Mutating a nanobody against a Pelagibacterium WYL domain-containing protein

Target, which may be one domain of the full protein: MNHVRMTYTERLLAIVQVYCAATGMTREQVSYQVFRDQRRLGRMAEGEASITVRSFDSALIWLSANWPATEQWPDYLHRPVDVEVAQ

Starting nanobody: QVQLQESGGGLVQAGGSLRLSCAASGRTSSIINIGWFRQAPGKEREFVATVFWLVNHSVYADFVKGRFTLSRDNAKNMVYLQMNSLKPEDTAVYYCGALTSFDTPTKAEEYDYWGQGTQVTVSS

In silico complex, binder last:
Amino acid sequence: MNHVRMTYTERLLAIVQVYCAATGMTREQVSYQVFRDQRRLGRMAEGEASITVRSFDSALIWLSANWPATEQWPDYLHRPVDVEVAQ
Amino acid sequence: QVQLQESGGGLVQAGGSLRLSCAASGRTSSIINIGWFRQAPGKEREFVATVFWLVNHSVYADFVKGRFTLSRDNAKNMVYLQMNSLKPEDTAVYYCGALTSFDTPTKAEEYDYWGQGTQVTVSS
């Protein structure tokens, strides 16, 4: 794990997976909330889509704002903890 | 292409502890999650805990309530479930499973490979 560089899509898919496990939301529900497209994360998981850095950052902001209080934020990603600043 | 073997089950008195082990072999580079599930007679396989292999994070079922802890030994492809403050209702066959895709790791039906199970019996 620590020897393998993760792509942006893998980094996003992994933290979404943690979120879904912790909250009971489906990947499709998260995909809709973040991208307004319930299939976007599934296509990324299948290798059929990618993500821009800007969209990745926006996804993390949504996840941070909706992160369950009882679950630790995974340490491999910096949590965007700023107030809602233009994103 | 992933083989899993559980060990460490046994008989313990209520309040006691056990440490379960899950040894993974084969195409272990494909593992996304290793999860522990349990099955009591007449019941469905129930989610206990899962470790996220790529990101070194763990999630637990609510009934665990801090009693169980996952850990891993990266060098040996081992996952451990430390079970403390055991109760008679924890009695079950415990299974480890491997999930090899970014699917829901709390659902047993999503796991692709399973071990044979190890019996845990907690007496009152």
């Amino acid at each position: 794990m620590n020897h393998v560089r993760m792509t942006y899509t893998e980094r996003l898919l992994a933290i979404v997976q943690v979120y879904c496990a912790a909250t009971g939301m489906t990947r499709e529900q998260v995909s809709y909330q973040v991208f307004r497209d319930q299939r976007r994360l599934g296509r990324m998981a299948e290798g059929e889509a990618s993500i821009t850095v800007r969209s990745f950052d926006s996804a993390l902001i949504w996840l941070s704002a909706n992160w369950p209080a009882t679950e630790q934020w995974p340490d491999y990603l910096h949590r965007p903890v700023d107030v809602e600043v233009a994103q | 292409q992933v083989q899993l073997q559980e060990s460490g089950g046994g008989l313990v008195q209520a309040g006691g502890s056990l440490r379960l082990s899950c040894a993974a072999s084969g195409r272990t580079s494909s593992i996304i999650n290793i999860g522990w599930f349990r099955q009591a007679p007449g019941k469905e396989r129930e989610f206990v805990a899962t470790v996220f292999w790529l990101v070194n994070h763990s999630v637990y079922a609510d009934f665990v309530k801090g009693r169980f802890t996952l850990s891993r030994d990266n060098a040996k492809n081992m996952v451990y479930l430390q079970m403390n403050s055991l109760k008679p209702e924890d009695t079950a066959v415990y299974y480890c499973g491997a999930l090899t895709s970014f699917d829901t790791p709390t659902k047993a039906e999503e796991y692709d490979y399973w071990g044979q199970g190890t019996q845990v019996t907690v007496s009152s």

The site combines helical target residues, including Leu13, Ala14, Gln17, Val18, Ala21 and Arg27, with loop residues such as Met6, Glu71, Gln72 and Tyr76. The nanobody reaches it with all three binding loops, CDR1, CDR2 and CDR3. Numbering is sequential along each chain and follows no antibody scheme. All structures and binding effects here are predicted by computer, not measured in a laboratory.

Every mutation is in the nanobody. Each variant is built on and compared with the current lead, initially the starting sequence, and its mutations carry forward only if it takes over that role.

Problem. In CDR2, Phe52 packs on target Gln17 and Val18, Trp53 has no stable contact, and His57 meets target Val18, Glu71 and Gln72, hydrogen-bonding to Glu71. What do p.Phe52Trp, p.Trp53Phe and p.His57Arg do together?

Solution. The variant is predicted to bind far worse, in a different pose. Trp52 lies on target Val4 and Met6, while Arg57 forms a salt bridge with target Glu10 and hydrogen bonds to the backbone of target His3 and Arg5. The larger side chains may not fit the original site, though no single mutation can be blamed.

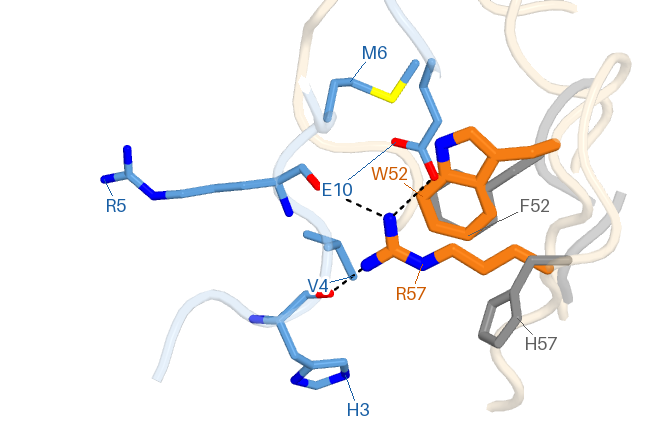
Mutations p.His57Arg and p.Phe52Trp near target Val4, Met6 and Glu10, with the old binder laid onto the new pose (old side chains gray, new orange, target residues blue). Each close-up shows one of several predicted models, with close polar atoms joined by dashes; the text follows the consensus of the predictions, so the two can differ.

Problem. Ile32 in CDR1 only grazes target Gln17. How does p.Ile32Tyr fare?

Solution. Predicted binding is reduced. Tyr32 packs on target Gln17, but nanobody Pro105 loses that contact, and nanobody Phe102 trades target Ala14 for Val16, Gln17 and Arg27. The added ring seems to disturb how CDR3 sits.

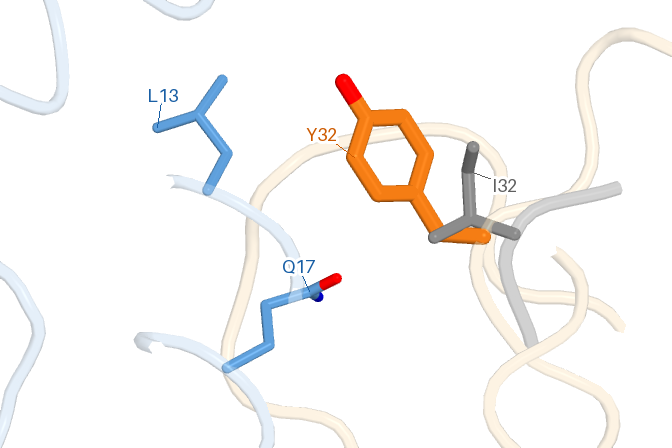
Mutation p.Ile32Tyr beside target Leu13 and Gln17.

Problem. Trp53 in CDR2 has no lasting contact with the target. What follows from p.Trp53Leu?

Solution. The modelled interface improves, and this variant becomes the current lead. Leu53 has no lasting contact either, so contacts do not explain the gain. A smaller side chain might help its loop neighbors settle.

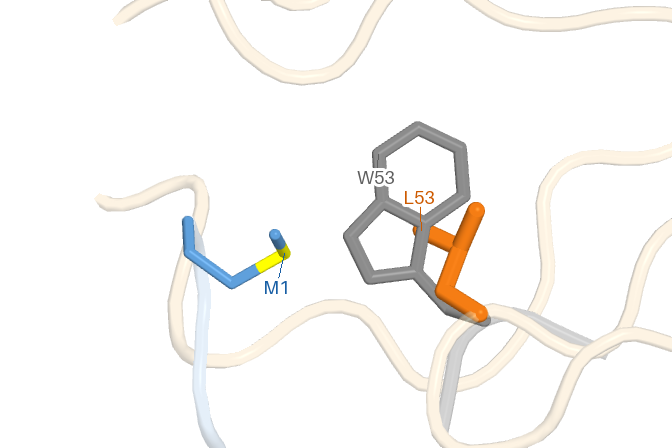
Mutation p.Trp53Leu with target Met1.

Problem. Phe52 rests against target Gln17 and Val18. What is the effect of p.Phe52Thr?

Solution. The predicted effect is negative. Thr52 reaches the same residues, while target Ala14 exchanges nanobody Phe102 for Val55 as a partner. A small, polar threonine probably covers this patch less fully than a phenyl ring.

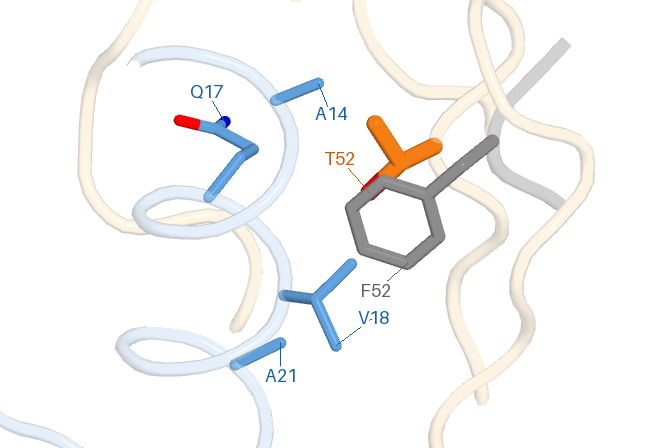
Mutation p.Phe52Thr facing target Ala14, Gln17, Val18 and Ala21.

Problem. Ser101 in CDR3 makes only glancing contact with target Gln17. What happens with p.Ser101Gly?

Solution. Predicted binding is essentially unchanged, so the current lead stays. Gly101 is just as marginal a partner, suggesting that the serine side chain contributes little.

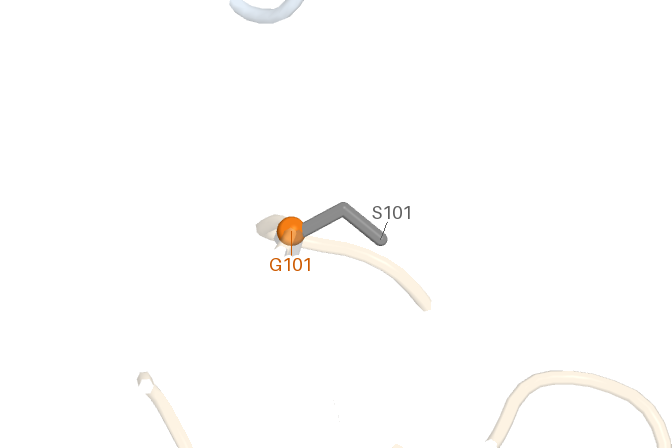
Mutation p.Ser101Gly, with no target residue near enough to draw.

Problem. Leu54 in CDR2 packs on target Met6. How does p.Leu54Val compare?

Solution. It is predicted to bind much worse. Val54 still meets target Met6, but the pose shifts. Valine is shorter and branches nearer the backbone, so keeping this hydrophobic contact may pull the nanobody out of position.

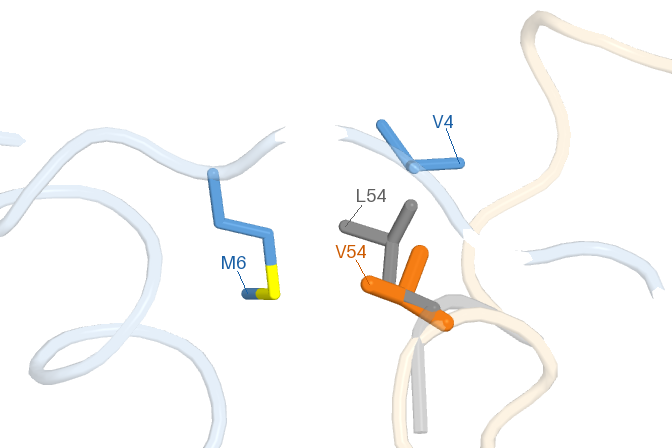
Mutation p.Leu54Val near target Val4 and Met6.

Problem. Thr104 in CDR3 makes no consistent target contact. What does p.Thr104Asn do?

Solution. Predicted binding is improved, making this the current lead. Asn104 lightly touches target Cys20 and Ala21. Its amide extends farther than threonine's hydroxyl and may offer a polar partner to this stretch of helix, although such faint contact is thin evidence.

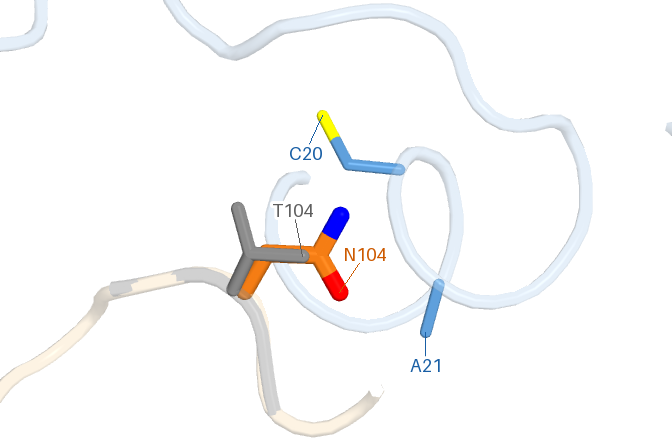
Mutation p.Thr104Asn next to target Cys20 and Ala21.

Problem. Phe52 covers target Gln17 and Val18. Phe102 packs on target Leu13 and Ala14, its backbone hydrogen-bonding to target Arg27, and Lys107 has no stable contact. What comes of combining p.Phe52Leu, p.Phe102Tyr and p.Lys107Arg?

Solution. The modelled interface deteriorates. Tyr102 keeps the old contacts and Arg107 gains none, but Leu52 leaves target Gln17 and Val18 for Ala14. Loss of the ring at 52 is the likeliest cause, in line with the threonine variant, though it is not isolated here.

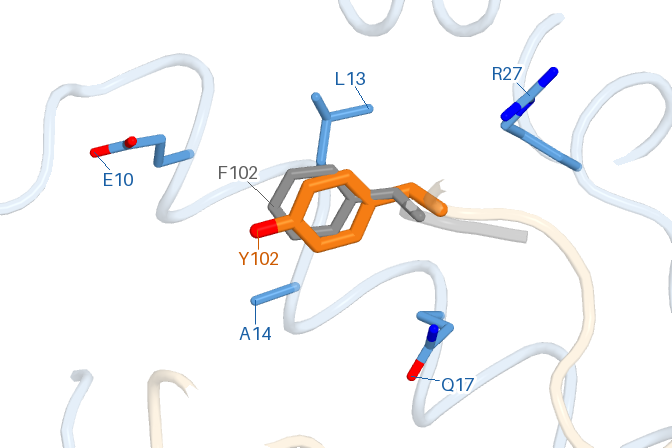
Mutation p.Phe102Tyr among target Glu10, Leu13, Ala14, Gln17 and Arg27.

Problem. Asn33 hydrogen-bonds to target Gln17, and Val59 packs on target Ala21. Asp103 bonds to target Gln17 through its backbone and forms a salt bridge with target Arg27. How do p.Asn33His, p.Val59Glu and p.Asp103Gln fare together?

Solution. The predicted effect is strongly negative. The pose changes, and none of the new residues holds a stable contact. Altering a hydrogen-bond partner, charging a hydrophobic contact and neutralizing a salt bridge could each contribute.

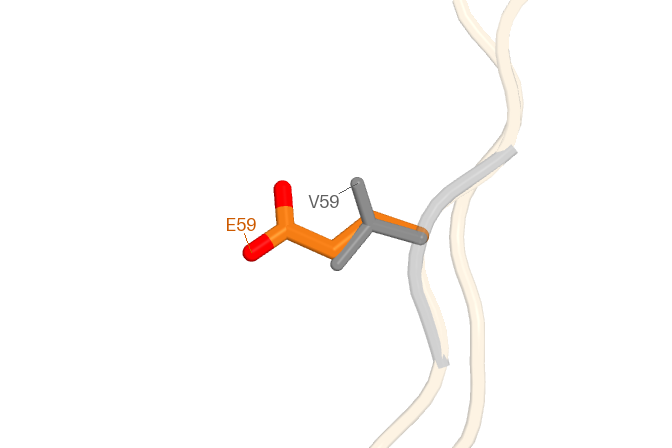
Mutation p.Val59Glu, with the old binder laid onto the new pose and no target residue near enough to draw.

Problem. Asn33 in CDR1 offers its hydrogen bond to target Gln17. What does p.Asn33Leu do alone?

Solution. Predicted binding is sharply reduced. Leu33 hardly reaches target Gln17, and a new bond to that residue from the backbone of nanobody Ser101 does not compensate. Leucine resembles asparagine in size but has no polar side-chain atoms, so the amide is probably what matters.

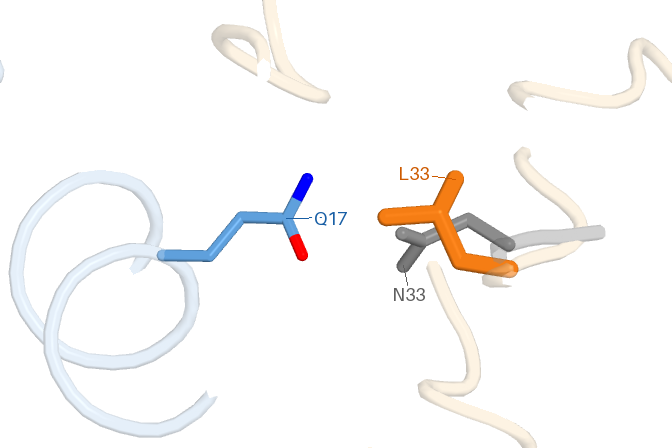
Mutation p.Asn33Leu opposite target Gln17.

Problem. Leu54 contacts target Met6, and Pro105 lies on target Gln17 and Ala21. His57 now packs on target Val18, Gln72 and Pro74 and hydrogen-bonds to Glu71. What results from p.Leu54Trp, p.His57Val and p.Pro105Glu?

Solution. This combination is predicted to bind far worse. The model finds no reliable placement for the nanobody, so new contacts cannot be read. Added bulk, a lost polar ring and a charge replacing proline are all possible causes.

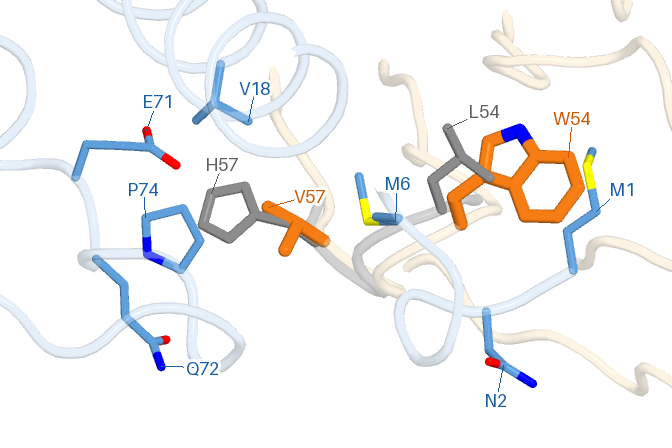
Mutations p.Leu54Trp and p.His57Val near target Met6, Val18, Glu71 and Pro74, with the variant laid onto the earlier design's pose.

Problem. Phe102 sits on target Leu13 and Ala14, with a backbone hydrogen bond to target Arg27. What does p.Phe102Tyr do by itself?

Solution. Predicted binding is about the same, and the current lead stands. Tyr102 preserves the packing, although the backbone bond is absent in this model. Either ring appears to serve, which points to the other mutations in the earlier combination containing Tyr102.

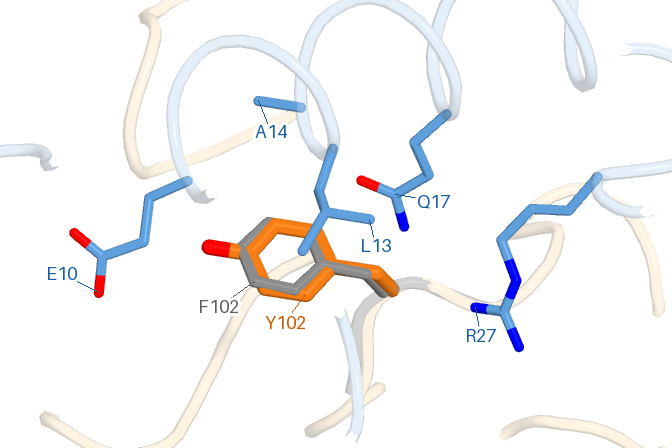
Mutation p.Phe102Tyr with target Leu13, Ala14 and Arg27.

Problem. Asn104 brushes target Cys20 and Ala21. How does p.Asn104Pro affect the complex?

Solution. The modelled interface deteriorates. Pro104 has no steady partner, and CDR2 rearranges: nanobody Val55 leaves target Met6 and Tyr76 for Pro74 and Asp75. Proline lacks asparagine's side-chain amide and restricts the backbone, which may alter the seating of the whole nanobody.

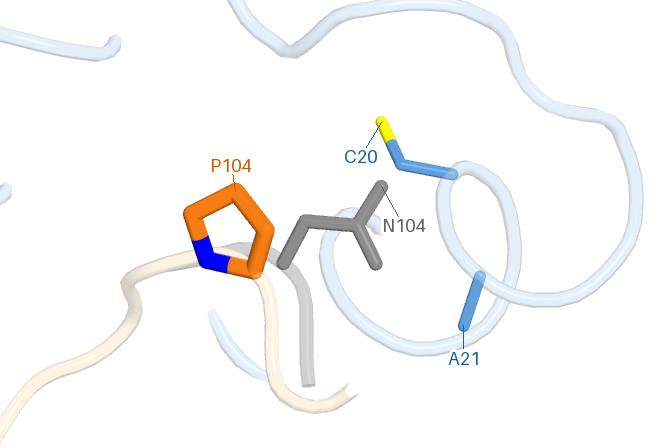
Mutation p.Asn104Pro near target Cys20 and Ala21.

Problem. Asp103 pairs its charge with target Arg27 and its backbone with target Gln17. What is the result of p.Asp103Glu?

Solution. The predicted effect is roughly neutral, and the mutation is not kept. Glu103 retains both interactions. The long, flexible target arginine can presumably accommodate either acid.

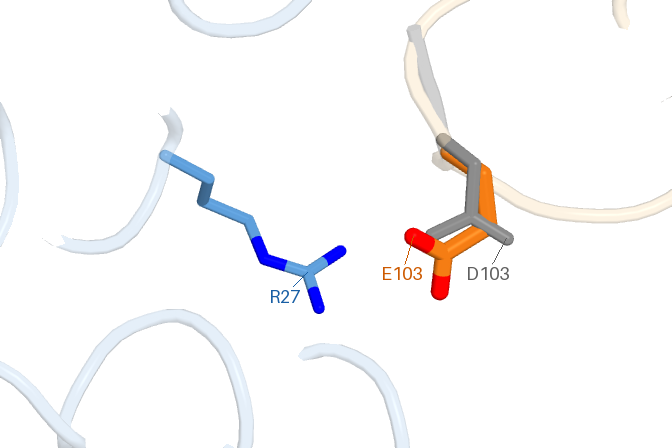
Mutation p.Asp103Glu with target Arg27.

Problem. Ser58 skims target Glu71, Val59 packs on target Ala21, and Asp103 binds target Gln17 and Arg27. What do p.Ser58Tyr, p.Val59Asn and p.Asp103Tyr do together?

Solution. Predicted binding is greatly reduced. Tyr58 remains peripheral, and Asn59 only grazes target Ala21 and Ala22. Tyr103 keeps the backbone bond and both packs on and hydrogen-bonds to target Arg27, but it cannot form a salt bridge. The lost charge and weaker packing at 59 are plausible causes that cannot be separated.

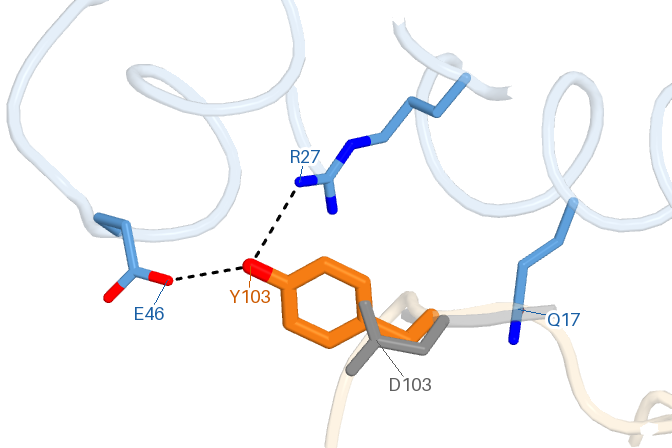
Mutation p.Asp103Tyr among target Gln17, Arg27 and Glu46.

Problem. Asn33 bonds to target Gln17, Val59 rests on target Ala21, and Asn104 lies at the edge of target Cys20 and Ala21. What follows from p.Asn33Leu, p.Val59Tyr and p.Asn104Tyr?

Solution. The predicted effect is heavily negative, and no trustworthy pose emerges. Leu33 was already very costly alone, so this says little about the tyrosines, though they might crowd the helix.

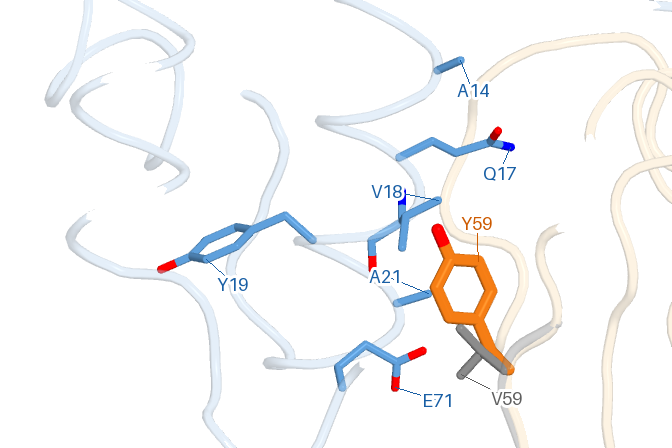
Mutation p.Val59Tyr near target Val18, Ala21 and Glu71, with the variant laid onto the earlier design's pose.

Problem. His57 packs on target Val18, Gln72 and Pro74 while hydrogen-bonding to Glu71. How does p.His57Val fare alone?

Solution. The variant is predicted to bind much worse. Val57 keeps target Val18 and Pro74 but loses Gln72 and the hydrogen bond. A new salt bridge between nanobody Lys65 and target Glu71 does not make up for this. Histidine likely suits this mixed surface because one ring supplies both packing and a polar partner.

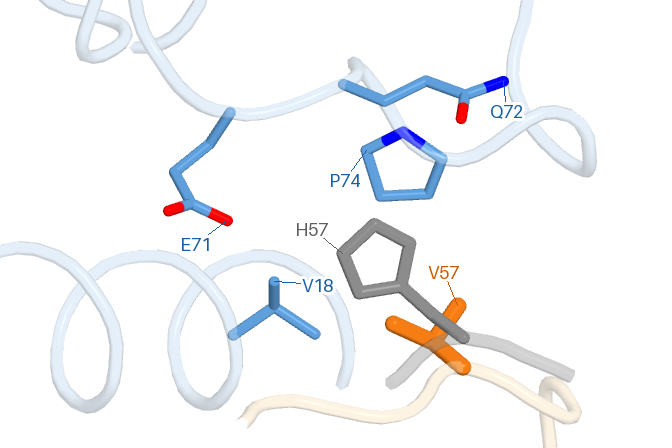
Mutation p.His57Val among target Val18, Glu71, Gln72 and Pro74.

Problem. Ile32 grazes target Gln17, and Val55 packs on target Met6 and Tyr76. Phe102 covers target Leu13 and Ala14, with its backbone bonded to target Arg27. What comes of p.Ile32Leu, p.Val55Ile and p.Phe102Tyr?

Solution. The modelled interface improves, and the variant becomes the current lead. Leu32 has no stable contact, Tyr102 keeps the old ones, and Ile55 adds target Ala14 to Met6 and Tyr76. Isoleucine's extra carbon may fill a hydrophobic gap. Tyr102 was neutral alone, but neither other mutation is isolated, so the credit belongs to the combination.

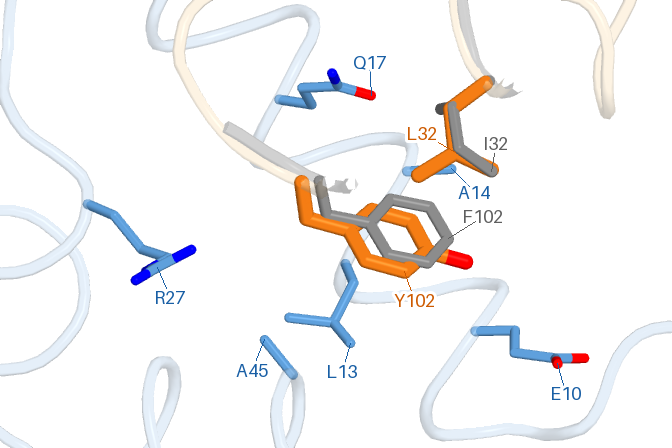
Mutations p.Phe102Tyr and p.Ile32Leu near target Leu13, Ala14, Gln17 and Arg27.

That variant is the best overall, carrying p.Ile32Leu, p.Trp53Leu, p.Val55Ile, p.Phe102Tyr and p.Thr104Asn. It is predicted to bind far better than the starting nanobody, with a confidently modelled interface in which Asn104 hydrogen-bonds to the backbone of target Cys20.

Final nanobody: QVQLQESGGGLVQAGGSLRLSCAASGRTSSILNIGWFRQAPGKEREFVATVFLLINHSVYADFVKGRFTLSRDNAKNMVYLQMNSLKPEDTAVYYCGALTSYDNPTKAEEYDYWGQGTQVTVSS

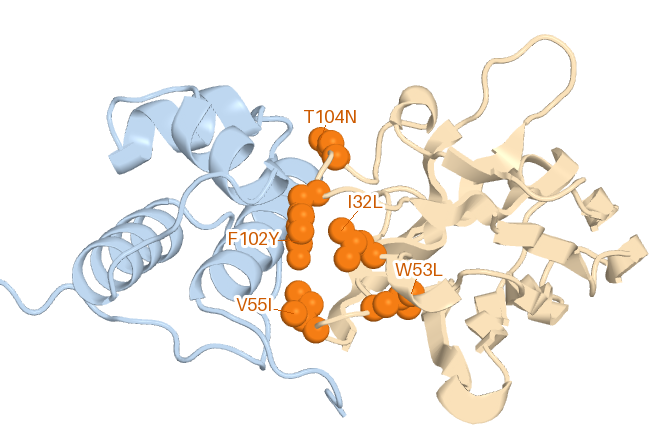
The whole final complex, with the target pale blue, the nanobody pale orange and side chains that differ from the start as orange spheres.

The predictions favor a binder that surrounds target Gln17 with both polar and nonpolar partners: an amide at 33, a phenyl ring at 52 that also covers target Val18, and the backbone of 103. Pro105 and Thr106 pack on target Ala21, though neither is tested alone. Toward the target's loops, the models favor leucine at 54 against Met6, a branched hydrophobic residue at 55 against Met6 and Tyr76, and histidine at 57 for Glu71 and its neighbors. In CDR3 they accept phenylalanine or tyrosine at 102 over target Leu13 and Ala14, and either acid at 103 for target Arg27, and they prefer asparagine at 104. Leucine does better than tryptophan at 53, despite making no steady contact.

The predictions argue against replacing the hydrogen-bonding side chains at 33 and 57 with aliphatic ones, shrinking 52 or 54, and placing tyrosine at 32 or proline at 104. Removing the charge at 103 also looks risky, though it is seen only in combinations. New contacts are no guarantee of better predicted binding when they come at the expense of these established ones.